Client: My target is a DUF6527 family protein from Flavobacteriaceae: MKPVIELQKSDEGLQAFFECPGCGNMHGLNINGTKRPNWKYTGTESKPTFSPSILTRWVSVPRNPEEDENGNYILGSDGRIKGAKNEVCHSFVTNGKIRFLNDCTHELAGKTVDLKPIE

My starting minibinder has 84 residues: QESVLEKFLKYLRLALGEERFEEFMEVAKKSGSLDFDEDELKKVLYSDEPDSKFLIYDEENGIEFAVEKTPDKIRVSYTSAGKV

This is the structural model for those sequences.
């Protein structure tokens, strides 16, 4: 069976990495240690379980934001750089499946899918 | 003259908004992370390279902050262990 996570050991502890099928981020989790945030990893590399849930919230901004003639960023009505967006990826990973909660801002919100094999 | 760090912090304030920027600054001060690597900050601000990322940990509150540049976006993220 193909693994869906990569494990890395360092002086900082053990980490697990996987590509999120919902948000596209490479999630990196501190696992089975005391560094915070931390997750309990059980199961196998092909069917991992992480506990508790994974909550990632971010602000994304266009790579080349608009600027005025003085080099200042053009702002939206909320006072942030024009094009700034709040985004959420919130999930549970159980037995190699990832369940996205409804507060996700990506297209897999509320759905459960398999994690992607590492190629 | 405005330093690379000052420009980066100005960018973050405008990207995150005041509330999230203050949260970031509290973490950065507690962790001593205001000594950011200038080359990493320049990658976020100016580089055409498709991927760069750096991390700051708030172990007191269990939050990992990341600043990441992808081919089409710059992202400032907060990751935590959520519901039990």
């Amino acid at each position: 069976m193909k693994p869906v996570i990569e494990l890395q050991k360092s002086d900082e502890g053990l980490q697990a990495f996987f590509e999120c099928p919902g948000c596209g981020n490479m999630h990196g989790l501190n696992i089975n240690g005391t560094k915070r945030p931390n997750w309990k990893y059980t199961g196998t590399e092909s069917k991992p379980t992480f506990s508790p849930s994974i909550l990632t919230r971010w602000v994304s901004v266009p790579r080349n934001p608009e600027e005025d003639e003085n080099g200042n960023y053009i702002l939206g009505s909320d006072g942030r750089i024009k094009g700034a967006k709040n985004e959420v990826c919130h999930s549970f990973v159980t037995n190699g499946k990832i369940r996205f909660l409804n507060d996700c801002t990506h297209e897999l919100a509320g759905k459960t899918v398999d994690l992607k094999p590492i190629e | 003259q405005e330093s690379v760090l000052e420009k980066f912090l100005k960018y973050l304030r405008l990207a995150l908004g005041e509330e999230r920027f203050e949260e970031f600054m509290e973490v950065a001060k507690k962790s001593g992370s205001l000594d950011f690597d200038e080359d990493e900050l320049k990658k976020v601000l100016y580089s055409d390279e498709p991927d760069s990322k750096f991390l700051i940990y708030d172990e007191e509150n269990g939050i990992e902050f990341a600043v990441e540049k992808t081919p089409d976006k710059i992202r400032v993220s907060y990751t935590s262990a959520g519901k039990v």

Where does it sit?

Consultant: Its third strand pairs with target residues S53 to V61. Its first helix meets target Y73, L75 and I81, and its loops reach target R36 and R63. All the complexes are computed models, so every binding outcome is a prediction, not a measurement.

Client: Tell me what L14V, D72W and K73H do to predicted affinity. Binder L14 rests against target L75 and I81, D72 pairs with target R63's backbone, and K73 grazes target S60.

Consultant: They lower predicted affinity sharply. V14 and W72 keep their contacts and H73 meets target S60, but distant binder K83 loses its hydrogen bonds. The local contacts don't explain the drop.

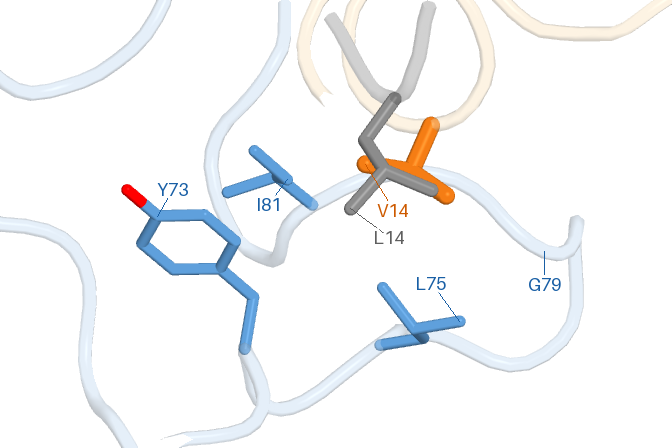
L14V near target L75 and I81, with the old side chain gray, the new one orange and target residues blue. The close-ups each come from a single predicted structure, whose polar contacts are dashed; some don't hold up in repeat predictions, and the text doesn't count them.

Client: What outcome is expected from S47N, V76E and Y78A? Binder S47 grazes target R63, while V76 and Y78 pair with target V59 and R57.

Consultant: Probably diminished binding. The pose shifts, both pairings vanish and A78 meets target H27. Glutamate suits strands less than valine, which may contribute.

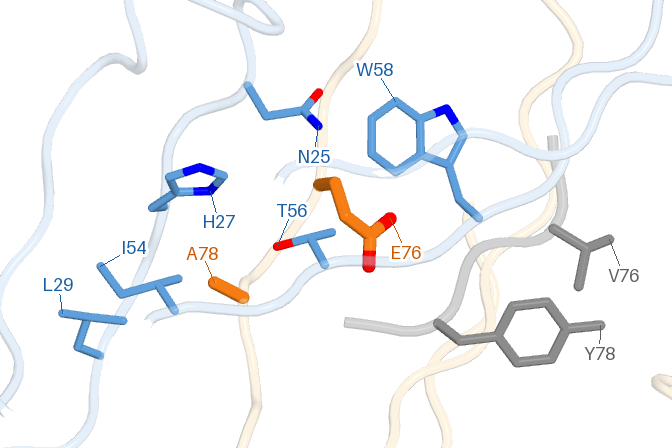
Y78A and V76E near target N25, H27 and W58, with the old binder laid onto the new pose.

Client: Is the R20K, E49R, V76A mutant predicted to bind more poorly, as my colleague thinks? Binder R20 sits near like-charged target R57, E49's backbone bonds to target R63, and V76 pairs with target V59.

Consultant: The prediction agrees. A76 still pairs, but K20 and R49 make no lasting contact, and binder D48 also releases target R63. Perhaps R49 repels that arginine.

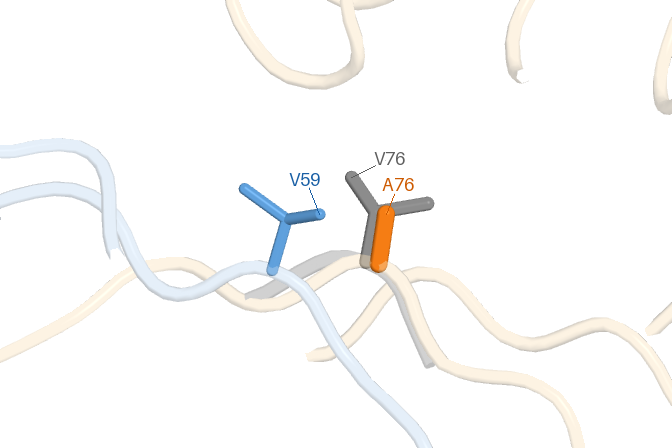
V76A beside target V59.

Client: Would Y78E with V84Q be expected to mature affinity? Binder Y78 lies against target R57, and V84 brushes target P52.

Consultant: No, predicted affinity stays about flat. E78 keeps the backbone pairing and forms a salt bridge with target R57, perhaps offsetting the lost ring. Q84 makes little contact.

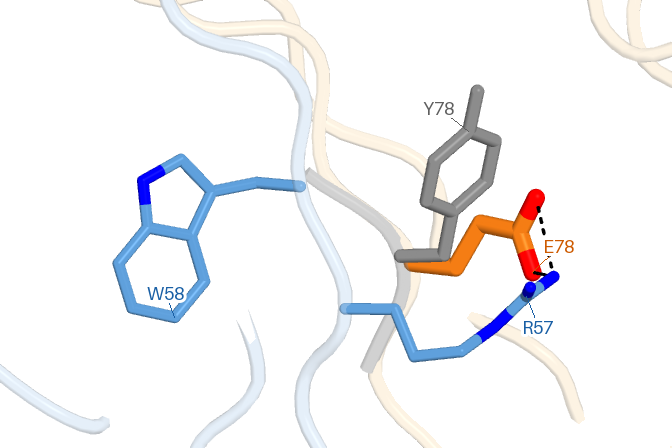
Y78E beside target R57 and W58.

Client: Suppose I introduce L14Y and Y78Q, where the binder meets target L75 and I81, and R57, respectively. What happens?

Consultant: Predicted binding decreases. Y14 retains leucine's partners and Q78 hydrogen-bonds to target R57, so the contacts give no clear cause.

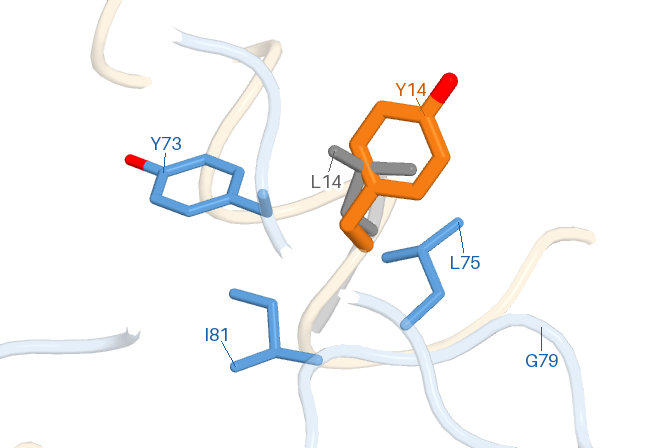
L14Y near target Y73, L75 and I81.

Client: What happens in the R20L, K73G mutant? Binder R20 is near target R57, and K73 skims target S60, V61 and R63.

Consultant: Predicted binding goes down. Both new residues make only faint contact, and binder Y57 and E59 lose touch with target P37 and R36. Glycine may loosen the strand, though neither swap is isolated.

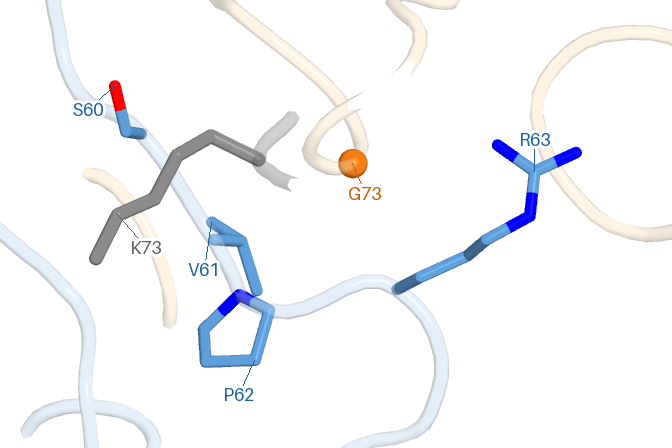
K73G beside target S60 to R63.

Client: Tell me what E49P and A81V do. Binder E49's backbone bonds to target R63, and A81 nestles against target W39 and P52.

Consultant: They lower predicted affinity. V81 keeps alanine's partners, but binder positions 48 and 49 lose their bonds to target R63, possibly because proline reshapes the loop.

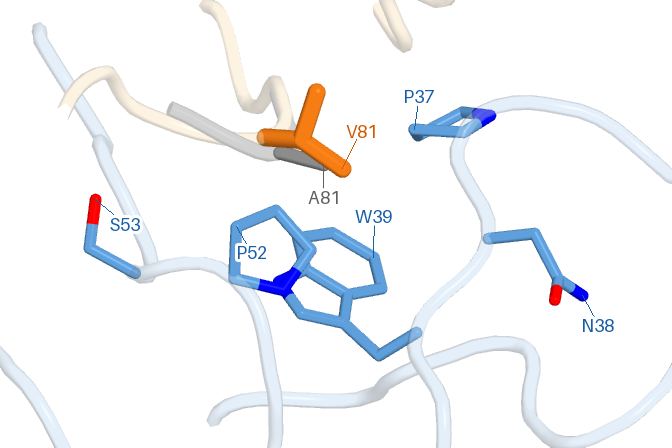
A81V near target W39 and P52.

Client: What is expected from P71G, K73Q and I74Y? Binder P71 and K73 graze target R63, and I74 pairs with target V61.

Consultant: Probably improved binding, making this the current lead, with all three swaps carried forward. G71's backbone bonds to target R63, Q73 meets target V61, and Y74 lies against target R63, as aromatic rings often do with arginine. Binder Y11 also gains target V61, P62 and P65. The swaps may cooperate, so none gets sole credit.

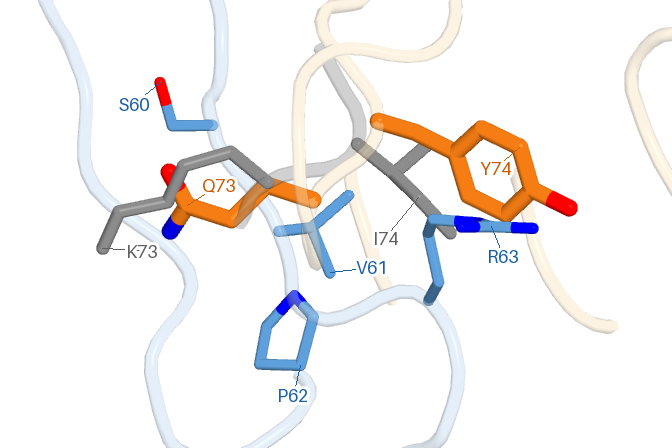
I74Y and K73Q beside target S60 to R63.

Client: My colleague expects poorer binding from L14N, E59Y and Q73R. True? Binder L14 touches target L75 and I81, E59 salt-bridges target K35, and Q73 touches target V61.

Consultant: Yes, far poorer in the prediction, with no reliable placement of the binder. Plausibly, asparagine suits the greasy patch badly, tyrosine forfeits the salt bridge, and arginine repels target R63.

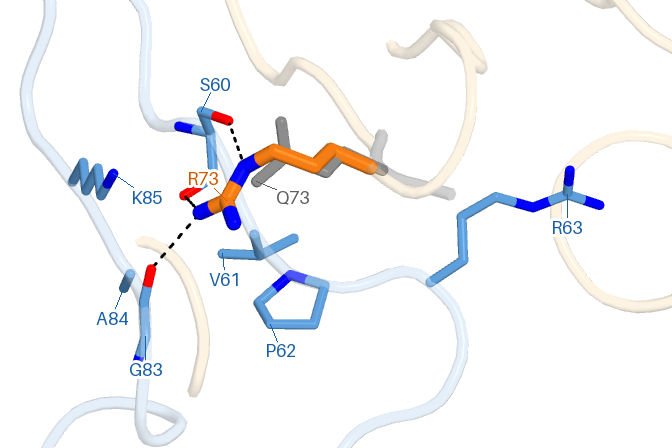
Q73R near target S60, V61 and R63.

Client: Would Y11L with R75Y be expected to mature affinity? Binder Y11 touches target V61, P65, Y73 and I81 and bonds to P62's backbone. Binder R75 bonds to target N25 and lies on W58.

Consultant: No, predicted affinity erodes badly. L11 retains only target Y73 and I81, while Y75 keeps target W58 but loses N25. Each swap removes a hydrogen bond, and either could matter.

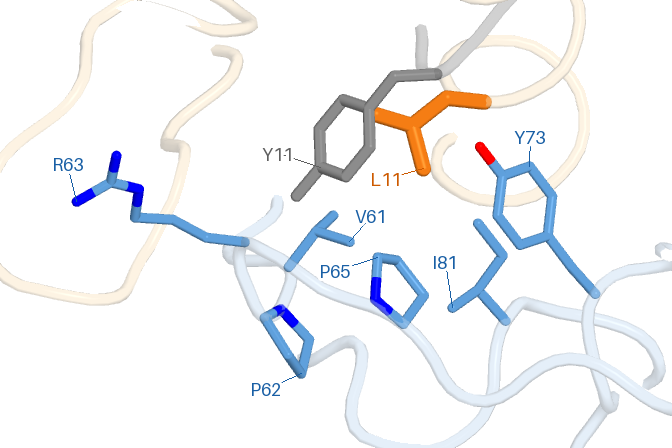
Y11L near target V61, P62, P65, Y73 and I81.

Client: Suppose I introduce Y11W, E64K and G71N. Binder Y11 has those same partners, E64 touches target P37, and G71 bonds to target R63.

Consultant: Predicted binding decreases. W11 loses target P62 and P65, K64 disengages, and N71 loses its bond. Tryptophan's bulk apparently cannot replace tyrosine's hydroxyl, but the blame may be shared.

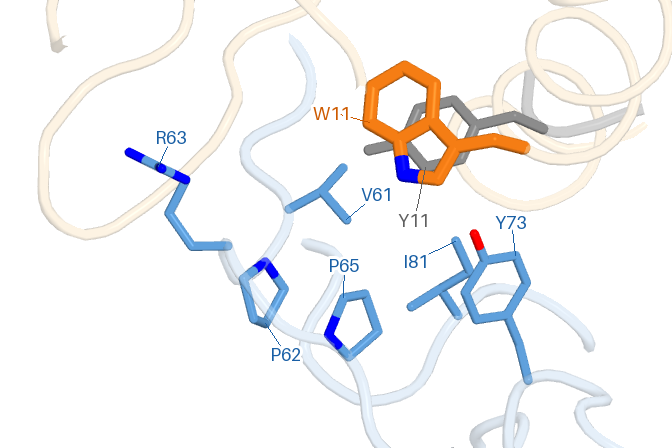
Y11W near target V61, P62, P65, Y73 and I81.

Client: What happens with R20L, Q73G and Y78E? Binder R20 and Y78 flank target R57, and Q73 touches target V61.

Consultant: Predicted binding stays about level. E78 salt-bridges target R57 and the like charge at 20 disappears. That may balance G73's lost contact and binder Y11's release of target P62 and P65.

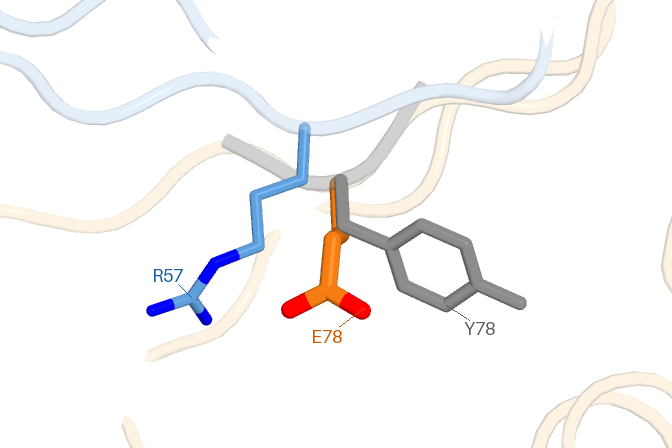
Y78E beside target R57.

Client: Tell me what N61Q, G71A and Q73R do. Binder N61 brushes target R36, G71 bonds to target R63, and Q73 touches target V61.

Consultant: They lower predicted affinity sharply, leaving no dependable pose. Both mutants with Q73R behave this way, casting suspicion on arginine so near target R63, though neither isolates it.

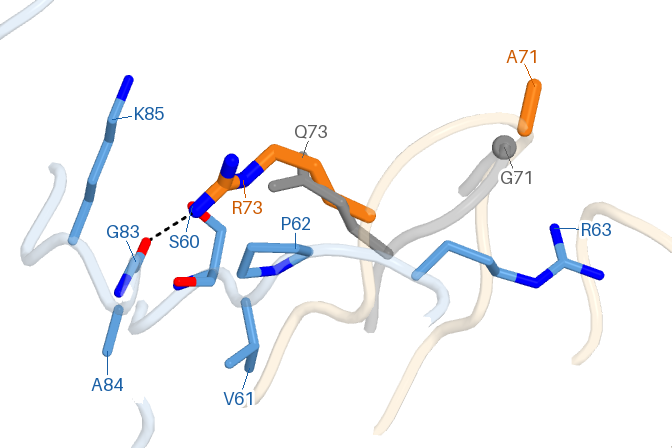
Q73R and G71A near target S60, V61 and R63.

Client: What is expected from S47H, Y78K and V84Y? Binder S47 and V84 brush target R63 and F92, and Y78 pairs with target R57.

Consultant: Probably diminished binding. H47 and Y84 stay peripheral, and binder Y11 loses target P62 and P65. K78 still pairs but puts positive charge beside target R57, a likely penalty.

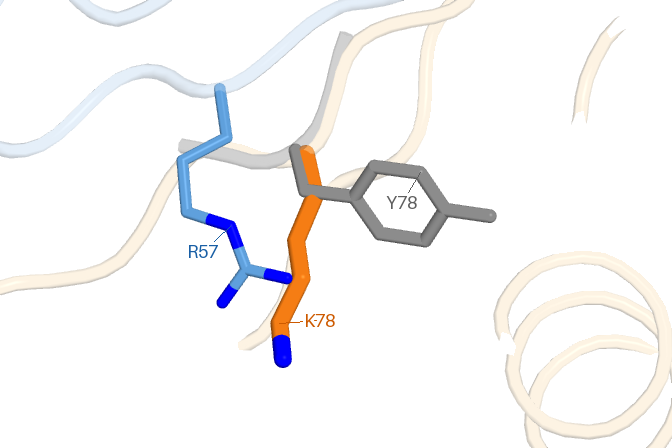
Y78K beside target R57.

Client: Is my colleague right that the K69L, R75Y, G82S mutant is predicted to bind more poorly? Binder K69 lies against target R63, R75 holds target N25 and W58, and G82 pairs with target S53.

Consultant: Yes, much more poorly, by prediction. S82 adds a bond to target S53, but L69 disengages and Y75 again loses target N25. Two large drops sharing R75Y suggest that this arginine matters.

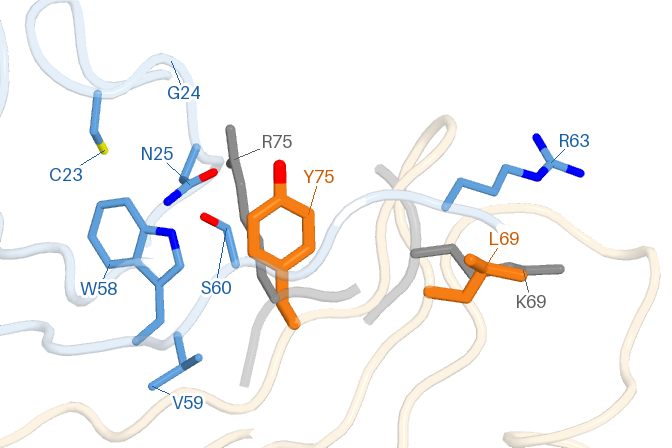
R75Y and K69L near target N25, W58 and R63.

Client: Would Q73N with Y78E be expected to mature affinity? Binder Q73 touches target V61, and Y78 pairs with target R57.

Consultant: Yes, predicted affinity improves, and both swaps enter the current lead. The shorter N73 keeps target V61 and hydrogen-bonds to S60, while E78 salt-bridges target R57. Earlier Y78E mutants come out level, hinting that N73 helps, but their other swaps cloud the comparison.

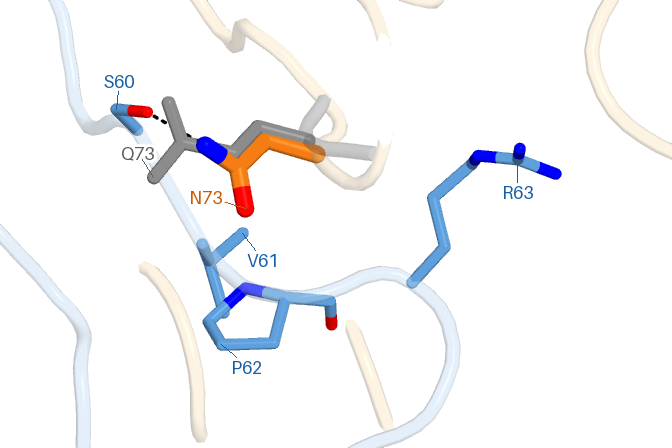
Q73N beside target S60 and V61.

Client: Suppose I introduce Y11F, A15M and N61K. Binder Y11 bonds to target P62, A15 touches target V61 and bonds to R80, and N61 brushes target R36.

Consultant: Predicted binding decreases. F11, lacking the hydroxyl, keeps only target Y73 and I81, and K61 stays marginal. M15 spreads over target V59 to V61, perhaps crowding binder N73, which loses its bond to target S60.

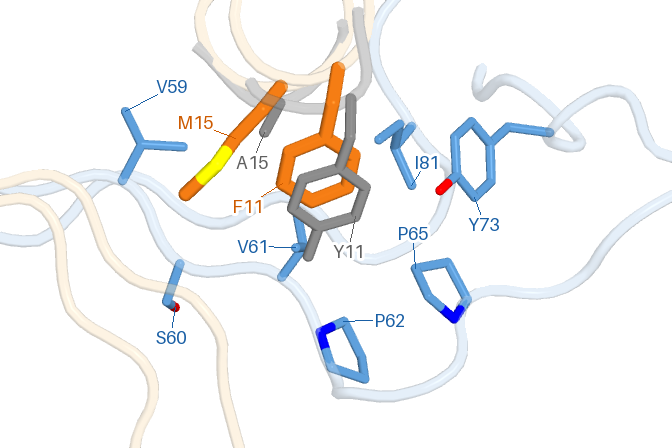
Y11F and A15M near target V59 to P62, Y73 and I81.

Client: What happens with N61K, G71K and Y74I? Binder N61 brushes target R36, while G71 and Y74 both engage target R63.

Consultant: Predicted binding goes far down. K61 disengages, K71 loses the bond, and I74 keeps only its backbone pairing. Other binder backbone groups catch target R63, but seemingly cannot compensate.

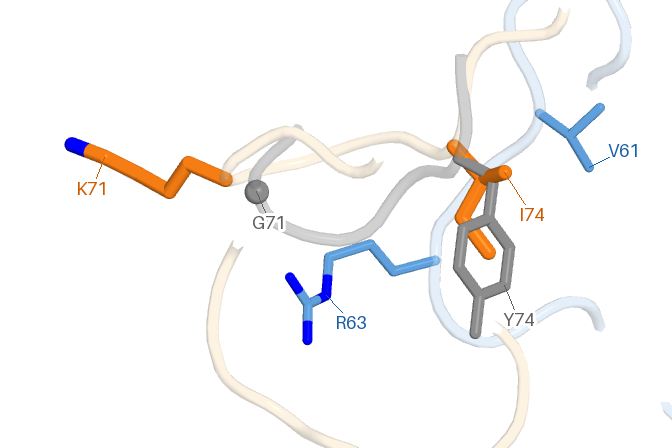
Y74I and G71K beside target V61 and R63.

Client: Which design is best overall?

Consultant: The predictions favor the starting binder with P71G, K73N, I74Y and Y78E, whose interface is modelled confidently: QESVLEKFLKYLRLALGEERFEEFMEVAKKSGSLDFDEDELKKVLYSDEPDSKFLIYDEENGIEFAVEKTGDNYRVSETSAGKV

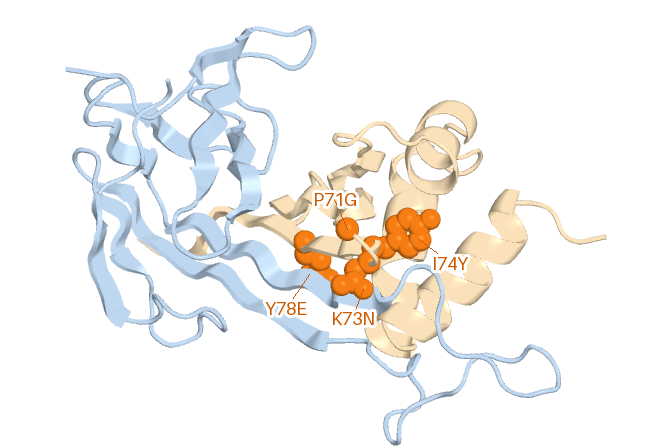
The final complex, target pale blue and binder pale orange, with side chains that differ from the start as orange spheres.

Client: So what does this target want?

Consultant: The predictions favor an unbroken strand pairing from binder 72 to 82, including a strand-friendly V76. Around target S60 to R63, they favor flexible G71, a short polar N73 and aromatic Y74. Binder R75 supplies a hydrogen bond to target N25, and acidic E78 complements target R57. On the helix, they favor Y11 with its hydroxyl, a small A15, and hydrophobic L14 against target L75 and I81.

They disfavor new positive charges at binder 71, 73 or 78, near the target's arginines, and tyrosine at 75. Every mutant combines swaps, so these preferences remain inferences.